The target was an acetyltransferase from Brevundimonas sp., possibly a single domain of the enzyme.

Target sequence: MRIAILGTGALAREVAALALDQVGAEAADVGEPVVFVPRDAADVAPLAGHSLRALAELEDDRELVIAVGDPALRRRIAEGEAAGRRFATVMADTARRRGRSDIGEGAVLCDGVVVTDDVRIGRHFLANPHACVMHDCVIGDFVTLAPGAIVNGNVEIGDGAYIGAGAVIKQGAPGRAMRIGPGAVVGMGAVVTRDVPAGETVVGNPARPLKR

Starting minibinder sequence: VDEDEFARALFTLYYFGDDELDSSERSDLEEQVLEWIEEEMSDEEYEQAREYIDEGNYEALIELFFDQ

The predicted pose of the binder on its target:
Amino acid sequence: MRIAILGTGALAREVAALALDQVGAEAADVGEPVVFVPRDAADVAPLAGHSLRALAELEDDRELVIAVGDPALRRRIAEGEAAGRRFATVMADTARRRGRSDIGEGAVLCDGVVVTDDVRIGRHFLANPHACVMHDCVIGDFVTLAPGAIVNGNVEIGDGAYIGAGAVIKQGAPGRAMRIGPGAVVGMGAVVTRDVPAGETVVGNPARPLKR
Amino acid sequence: VDEDEFARALFTLYYFGDDELDSSERSDLEEQVLEWIEEEMSDEEYEQAREYIDEGNYEALIELFFDQ
């Protein structure tokens, strides 16, 4: 198994460590089990002990993971420069998939992430440490859960939404899901008690639209 | 630039501006933020926001909208 990390920021360094752990004992059997793909081609120095390699120089069968927290940028990379490539899922040893879950390609599940029963998640899901997805959730493509975000049961989250650190999304009910629209932003520490329309940013407890 | 676009740009700069975004991406989002501020807020607030943006101080920038 060989993985390339698209991105060179702090999240990318975290994901590289998880990726190396996931390769495990096989790392001794392969050359360059983890490399970074820089966004700036001028940087040739190793990062966190791993080589940098241009995307065009990678083997066709090397799997990629996009370690970019911003949903829109991650989508642009996946559907642009990395279009048609193969994507790996990187999952920390301490992350738990409890029960029946279906998670699309290119996912990152950091340490302490829990995904429970009857959860469906799209492509390029990114869950930072200690994020939690409870039962009967439906999550779209390119969703980011920041550290410690809590998605309670029967929640639907649209493509490209960002759920801020420590935010809590109130549970829905069978047949009446709590809905977070595509591209919505939930601010850190927010407590969401009502649906969030597509593209809207909400903050606070109870969460309200960002206003001046 | 509407309020949703402004809020998304502001939070993107705050969360990712120093790390994941390149200079073109930052500039685009900064422009969206400043355009909204110019239309909706005072000239003094605009100049303060521009100063924070010039410094790369997105923490101070976002605080303009939370410290009443």

All structures and binding outcomes described here were predicted by computation, and none was measured in an experiment.

Round 1 applied E3V+F16R to the starting binder, which served as the first working design, and predicted affinity was far lower. In the binder's first helix, E3 had only grazed target L210, whereas F16 had rested against target G69, D70 and Y162. The variant could not be placed reliably on the target. Replacing a flat aromatic ring with a flexible, charged side chain may have spoiled the packing at position 16, although the two changes were not separated. Both were discarded.

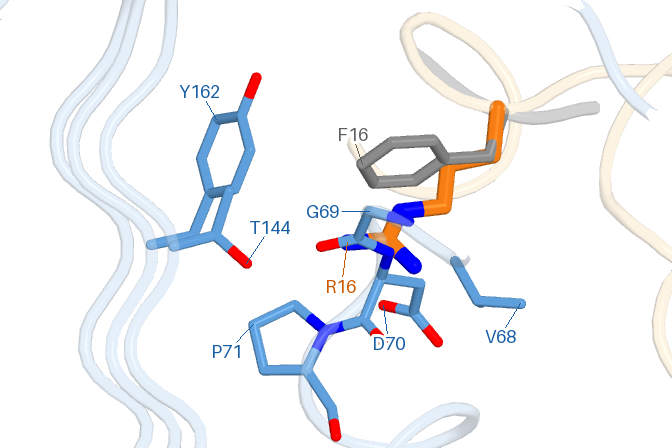
F16R near target G69, D70 and Y162, with the variant laid onto the earlier design's pose, the old side chain in gray, the new one in orange and target residues in blue. Throughout, dashed lines are the polar contacts of just the one model drawn; only those that persist from model to model count as bonds in the text.

In round 2, L21A gave a poorer predicted binder. L21, in the loop after the first helix, had made only marginal contact with target R39 and L73, yet the alanine variant had no dependable docked model. Such light contacts did not explain the loss, and the leucine may instead have helped to shape the binder's loop. It was retained.

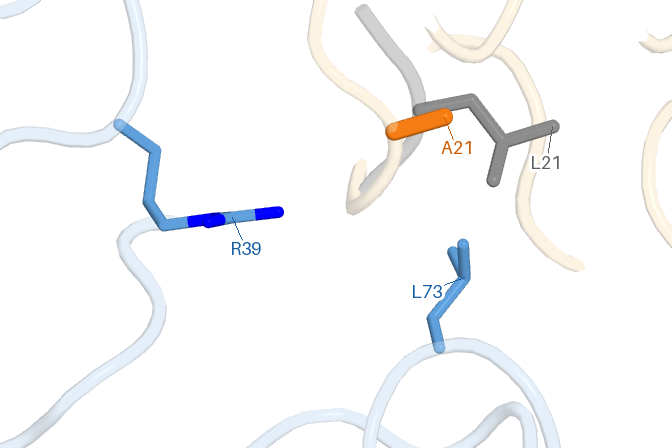
L21A beside target R39 and L73.

F11M, tested in round 3, was predicted to stabilize the complex. From the first helix, F11 had lain against a largely nonpolar patch formed by target V185, T201, V203 and L210. The methionine kept contact with V185 and L210. The gain therefore did not come from a broader footprint, and a flexible hydrophobic chain may simply have fitted the patch more comfortably than a rigid ring. F11M entered the working design.

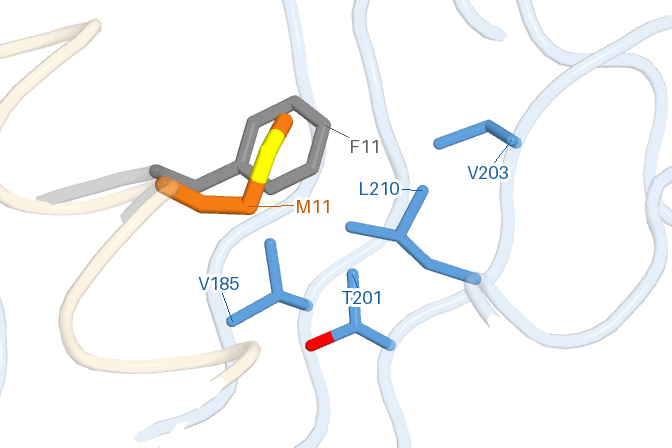
F11M with target V185, T201, V203 and L210.

Round 4 combined E20K+E45R and came out far behind in the prediction. Binder E20, in the loop, had leaned on target V68 and formed hydrogen bonds to the backbone of G69 and D70. Binder E45, in the third helix, had formed a salt bridge with target R212. Lysine cannot accept hydrogen bonds from backbone amides as a carboxylate does, and an arginine at position 45 would face a like charge. Either reversal could have accounted for the lack of a credible binding mode, and neither was kept.

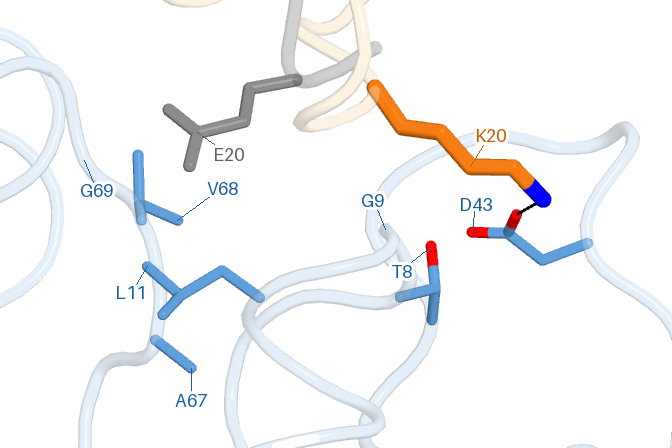
E20K near target G9, A67, V68 and G69.

In round 5, L21I+F65W+Q68K was predicted to diminish binding sharply. Binder F65, in the fourth helix, had sat against target R212, while the terminal Q68 had brushed that arginine and L21 had brushed target L73. The variant's position on the target was uncertain. A bulkier ring or an added positive charge near R212 could have been unfavorable, as could a β-branched residue in the loop. The working design was left as it was.

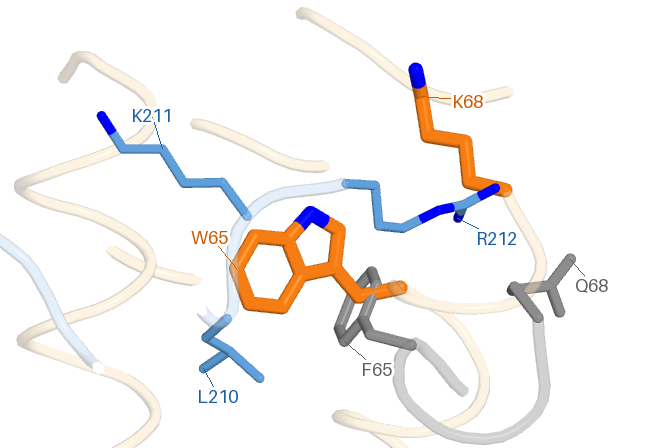
F65W and Q68K beside target L210, K211 and R212.

The single change of round 6, D19Y, was predicted to destabilize the complex severely. D19, in the binder's loop, had nestled against target G9 and formed a hydrogen bond to the backbone of A10. With tyrosine, no trustworthy arrangement of the complex emerged. The site probably suited a short hydrogen-bond acceptor able to approach the main chain, rather than a large aromatic ring, and D19 stayed.

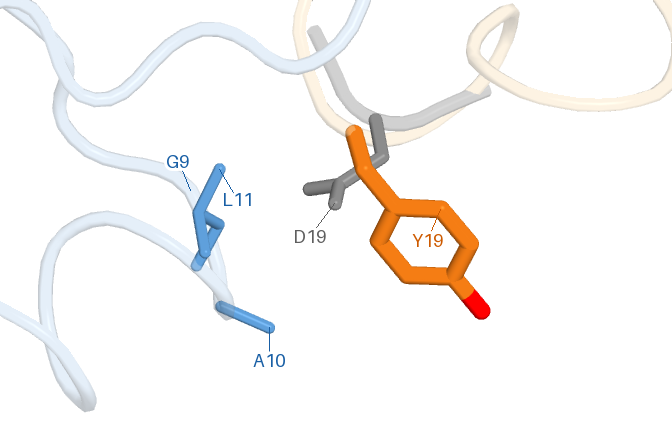
D19Y next to target G9, A10 and L11.

Round 7 introduced A7V+F16D+F65L, for which predicted affinity was much lower. Binder A7, in the first helix, had only skimmed target T201 and L210. The other changes removed the rings that had covered target G69, D70 and Y162 from position 16 and target R212 from position 65. An aspartate at 16 would also have brought negative charge close to target D70. The variant did not dock convincingly, the cause could not be assigned to one change, and the set was dropped.

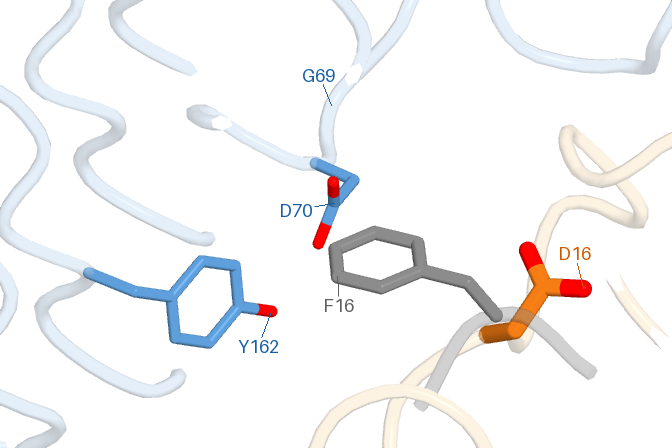
F16D with target G69, D70 and Y162.

R8Y, made alone in round 8, yielded a far poorer predicted binder. R8, in the first helix, had donated a hydrogen bond to the backbone of target G199. Tyrosine removed the charge and long reach of that side chain, which may have mattered in this version of the binder, but the modelled complex was too uncertain to show what the ring did instead. The change was not adopted.

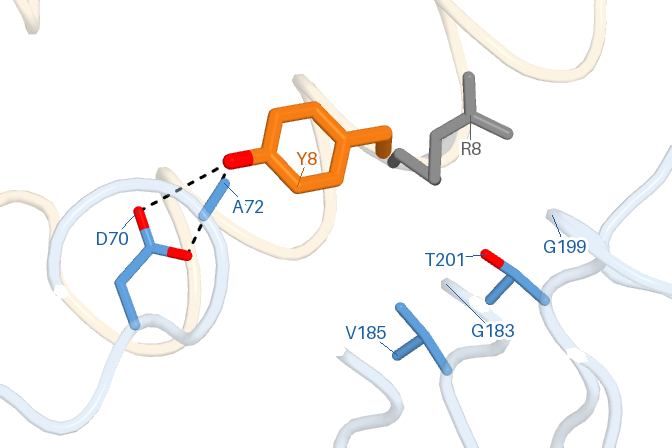
R8Y among target D70, A72, G183, V185, G199 and T201.

Round 9 paired R8T+F16Y and also fell far behind in the prediction, with no well-defined placement. Threonine was probably too short to reproduce the bond from binder R8 to target G199. Tyrosine preserved the ring at position 16 but added a hydroxyl near target G69, D70 and Y162, where it may have lacked room or a partner. Their separate effects were unknown, and both were set aside.

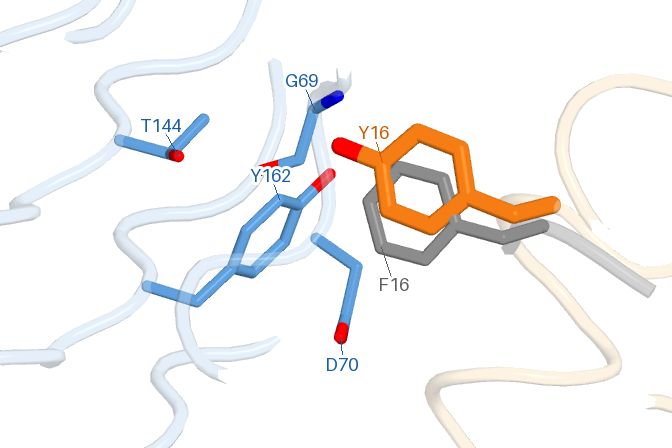
F16Y near target G69, D70, T144 and Y162.

In round 10, E3Q+D4N+E20A was predicted to weaken binding greatly. At the start of the first helix, binder E3 had touched target K211, and D4 had touched G199 while lying near the like-charged E200. Any relief of that repulsion by asparagine was not enough to yield a reliable complex. Alanine at position 20 removed the carboxylate that had bonded to the backbone of target G69 and D70, a plausible cause that was also consistent with round 4. None of these changes was carried forward.

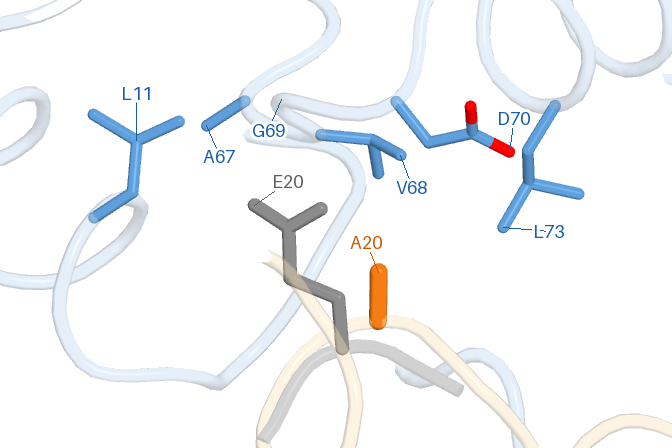
E20A beside target A67, V68, G69, D70 and L73.

Round 11 applied R8Y+T12M+D28E and was predicted to boost binding substantially. In place of the arginine's bond to target G199, binder Y8 formed hydrogen bonds with target D70 and the backbone of A72, and its ring lay against A72 and V185. One turn along the helix, T12 had scarcely reached target D70, whereas the longer M12 settled against both D70 and Y162. In the second helix, D28 had lacked a steady partner, but E28, longer by one methylene, formed a salt bridge with target R76. Binder F66, near the C terminus, lost its contact with target V203.

Because R8Y alone had been strongly unfavorable, any benefit from the tyrosine apparently depended on one or both accompanying changes. All three joined the working design.

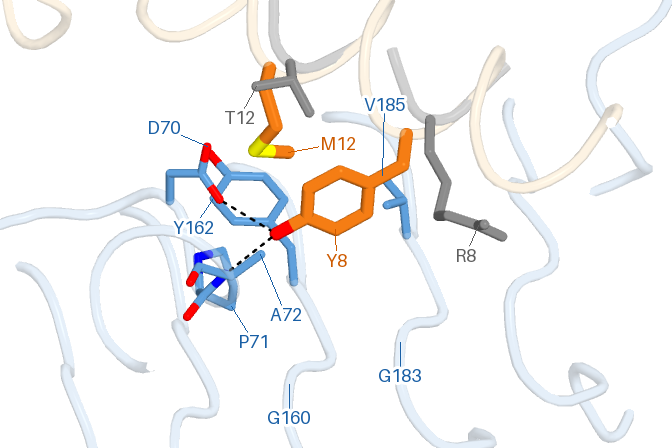
R8Y and T12M with target D70, A72, Y162 and V185.

With Y15V+L29Y in round 12, predicted affinity was higher. Y15, in the first helix, had contacted target Y162 and M188 and formed a hydrogen bond to the M188 backbone, while the smaller valine retained only the contact with Y162. In the second helix, L29 had been at the edge of contact with target D70, whereas Y29 pressed against it and formed a hydrogen bond to it. Binder F65 also gained contact with target R212. The added donor for D70 may have outweighed the loss at M188, but the changes were not isolated. Both were kept.

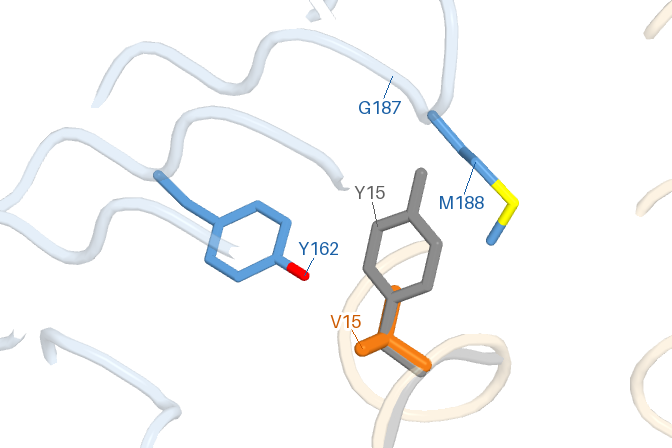
Y15V beside target Y162, G187 and M188.

A7N+F66Y, in round 13, left predicted affinity essentially unchanged. Binder N7 remained only loosely associated with target T201, as the alanine had been, and also grazed L210. Y66 lay against target L210 just as the phenylalanine had, with no new bond from its hydroxyl, and binder M11 lost a contact with target T201. The pair was not adopted.

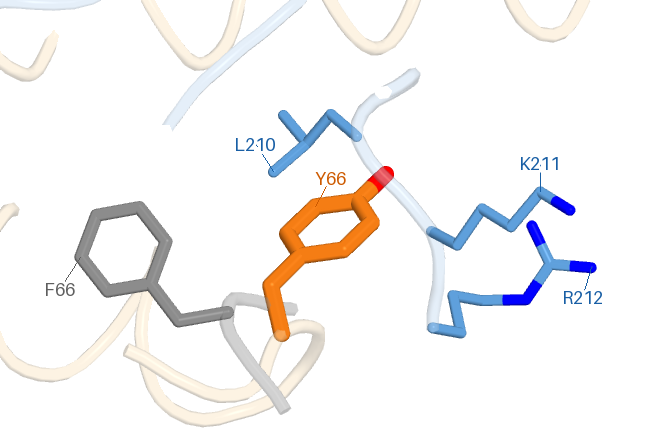
F66Y near target L210, K211 and R212.

Round 14 restored two original residues with E28D+Y29L, and the variant came out behind in the prediction. The shorter D28 lost the salt bridge to target R76, and L29 lost the hydrogen bond and close packing with target D70. This supported the value of these second-helix contacts as a pair, without showing which mattered more. E28 and Y29 remained in the working design.

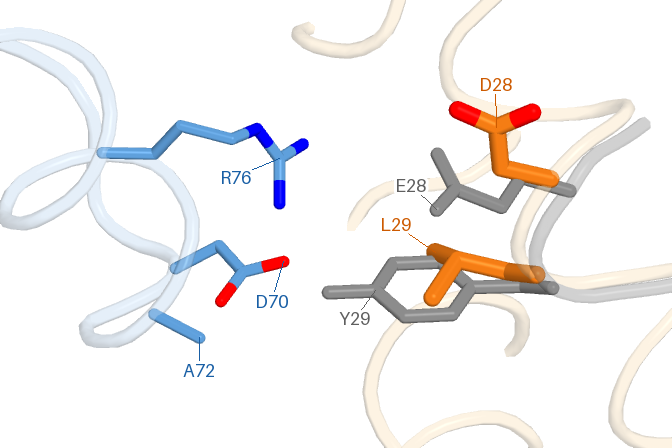
Y29L and E28D with target D70, A72 and R76.

In round 15, A7N alone made no appreciable difference to predicted binding. The asparagine sat more closely against target T201 than the alanine had, but formed no hydrogen bond with the target. Together with round 13, this suggested that both A7N and F66Y were roughly neutral. A7 was retained.

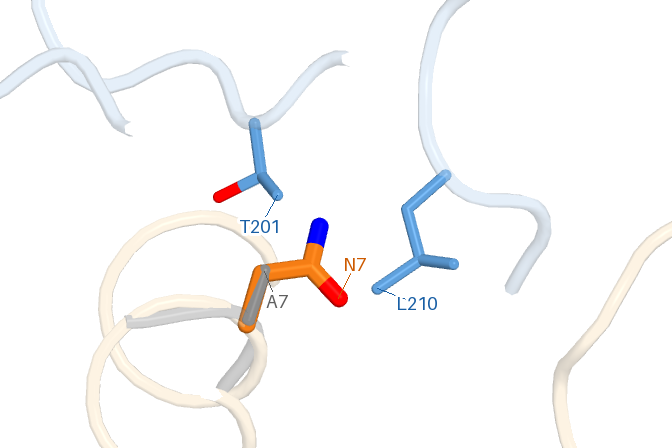
A7N next to target T201 and L210.

Round 16 combined D2T+A7N+D22P and was predicted to destabilize the complex. Binder position 2 had no steady target contact before or after, and N7 touched target T201 and L210. In the loop, P22 kept the aspartate's contact with target R39 and added L73, but its neighbors changed partners. Binder D19 lost its contact with target G9 and its bond to the A10 backbone, and E20 took these over while leaving V68. Since A7N alone had been neutral, distortion of the loop by the rigid proline was a plausible explanation, although D2T could not be excluded. The changes were discarded.

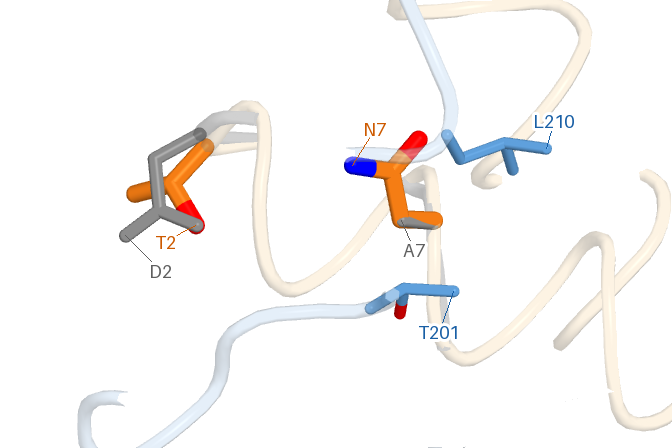
A7N and D2T, with target T201 and L210.

The best design overall was the one reached in round 12, carrying R8Y+F11M+T12M+Y15V+D28E+L29Y. It was a far better predicted binder than the starting sequence, and its interface was modelled with confidence.

Final sequence: VDEDEFAYALMMLYVFGDDELDSSERSEYEEQVLEWIEEEMSDEEYEQAREYIDEGNYEALIELFFDQ

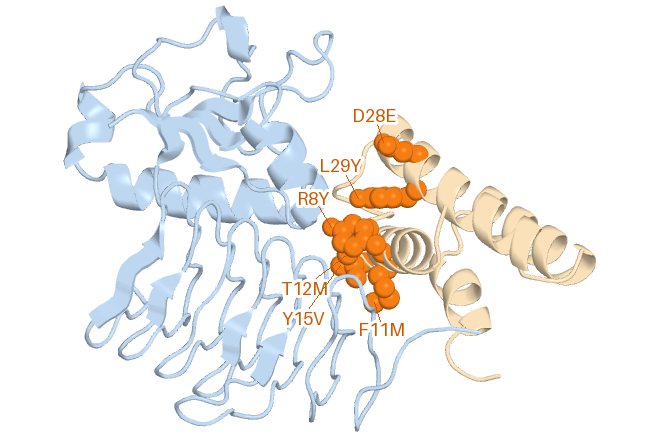
The whole final complex, with the target in pale blue, the binder in pale orange and side chains that differ from the start as orange spheres.

Overall, the predictions favored a binder that surrounded target D70 and the nearby Y162. Binder Y8 and Y29 supplied hydrogen bonds to D70, while M12, V15 and F16 supplied nonpolar packing against Y162, and methionine was preferred to phenylalanine at position 11, over target V185. Tyrosine at position 8 was favored only in company with M12 and E28. In the loop, the predictions favored acidic residues at 19 and 20 to engage the target backbone at A10, G69 and D70, with leucine kept at 21. Glutamates at binder positions 25, 28 and 45 paired with target R39, R76 and R212, respectively, and aromatic residues at 65 and 66 covered target L210.

The predictions argued against a bulky ring at binder position 19, alanine at 21 and shortening E28 while removing Y29. Variants that replaced F16, E20 or F65, reversed the charge at 45 or placed proline at 22 were also disfavored, although each carried other changes, so the evidence against those individual substitutions was less direct.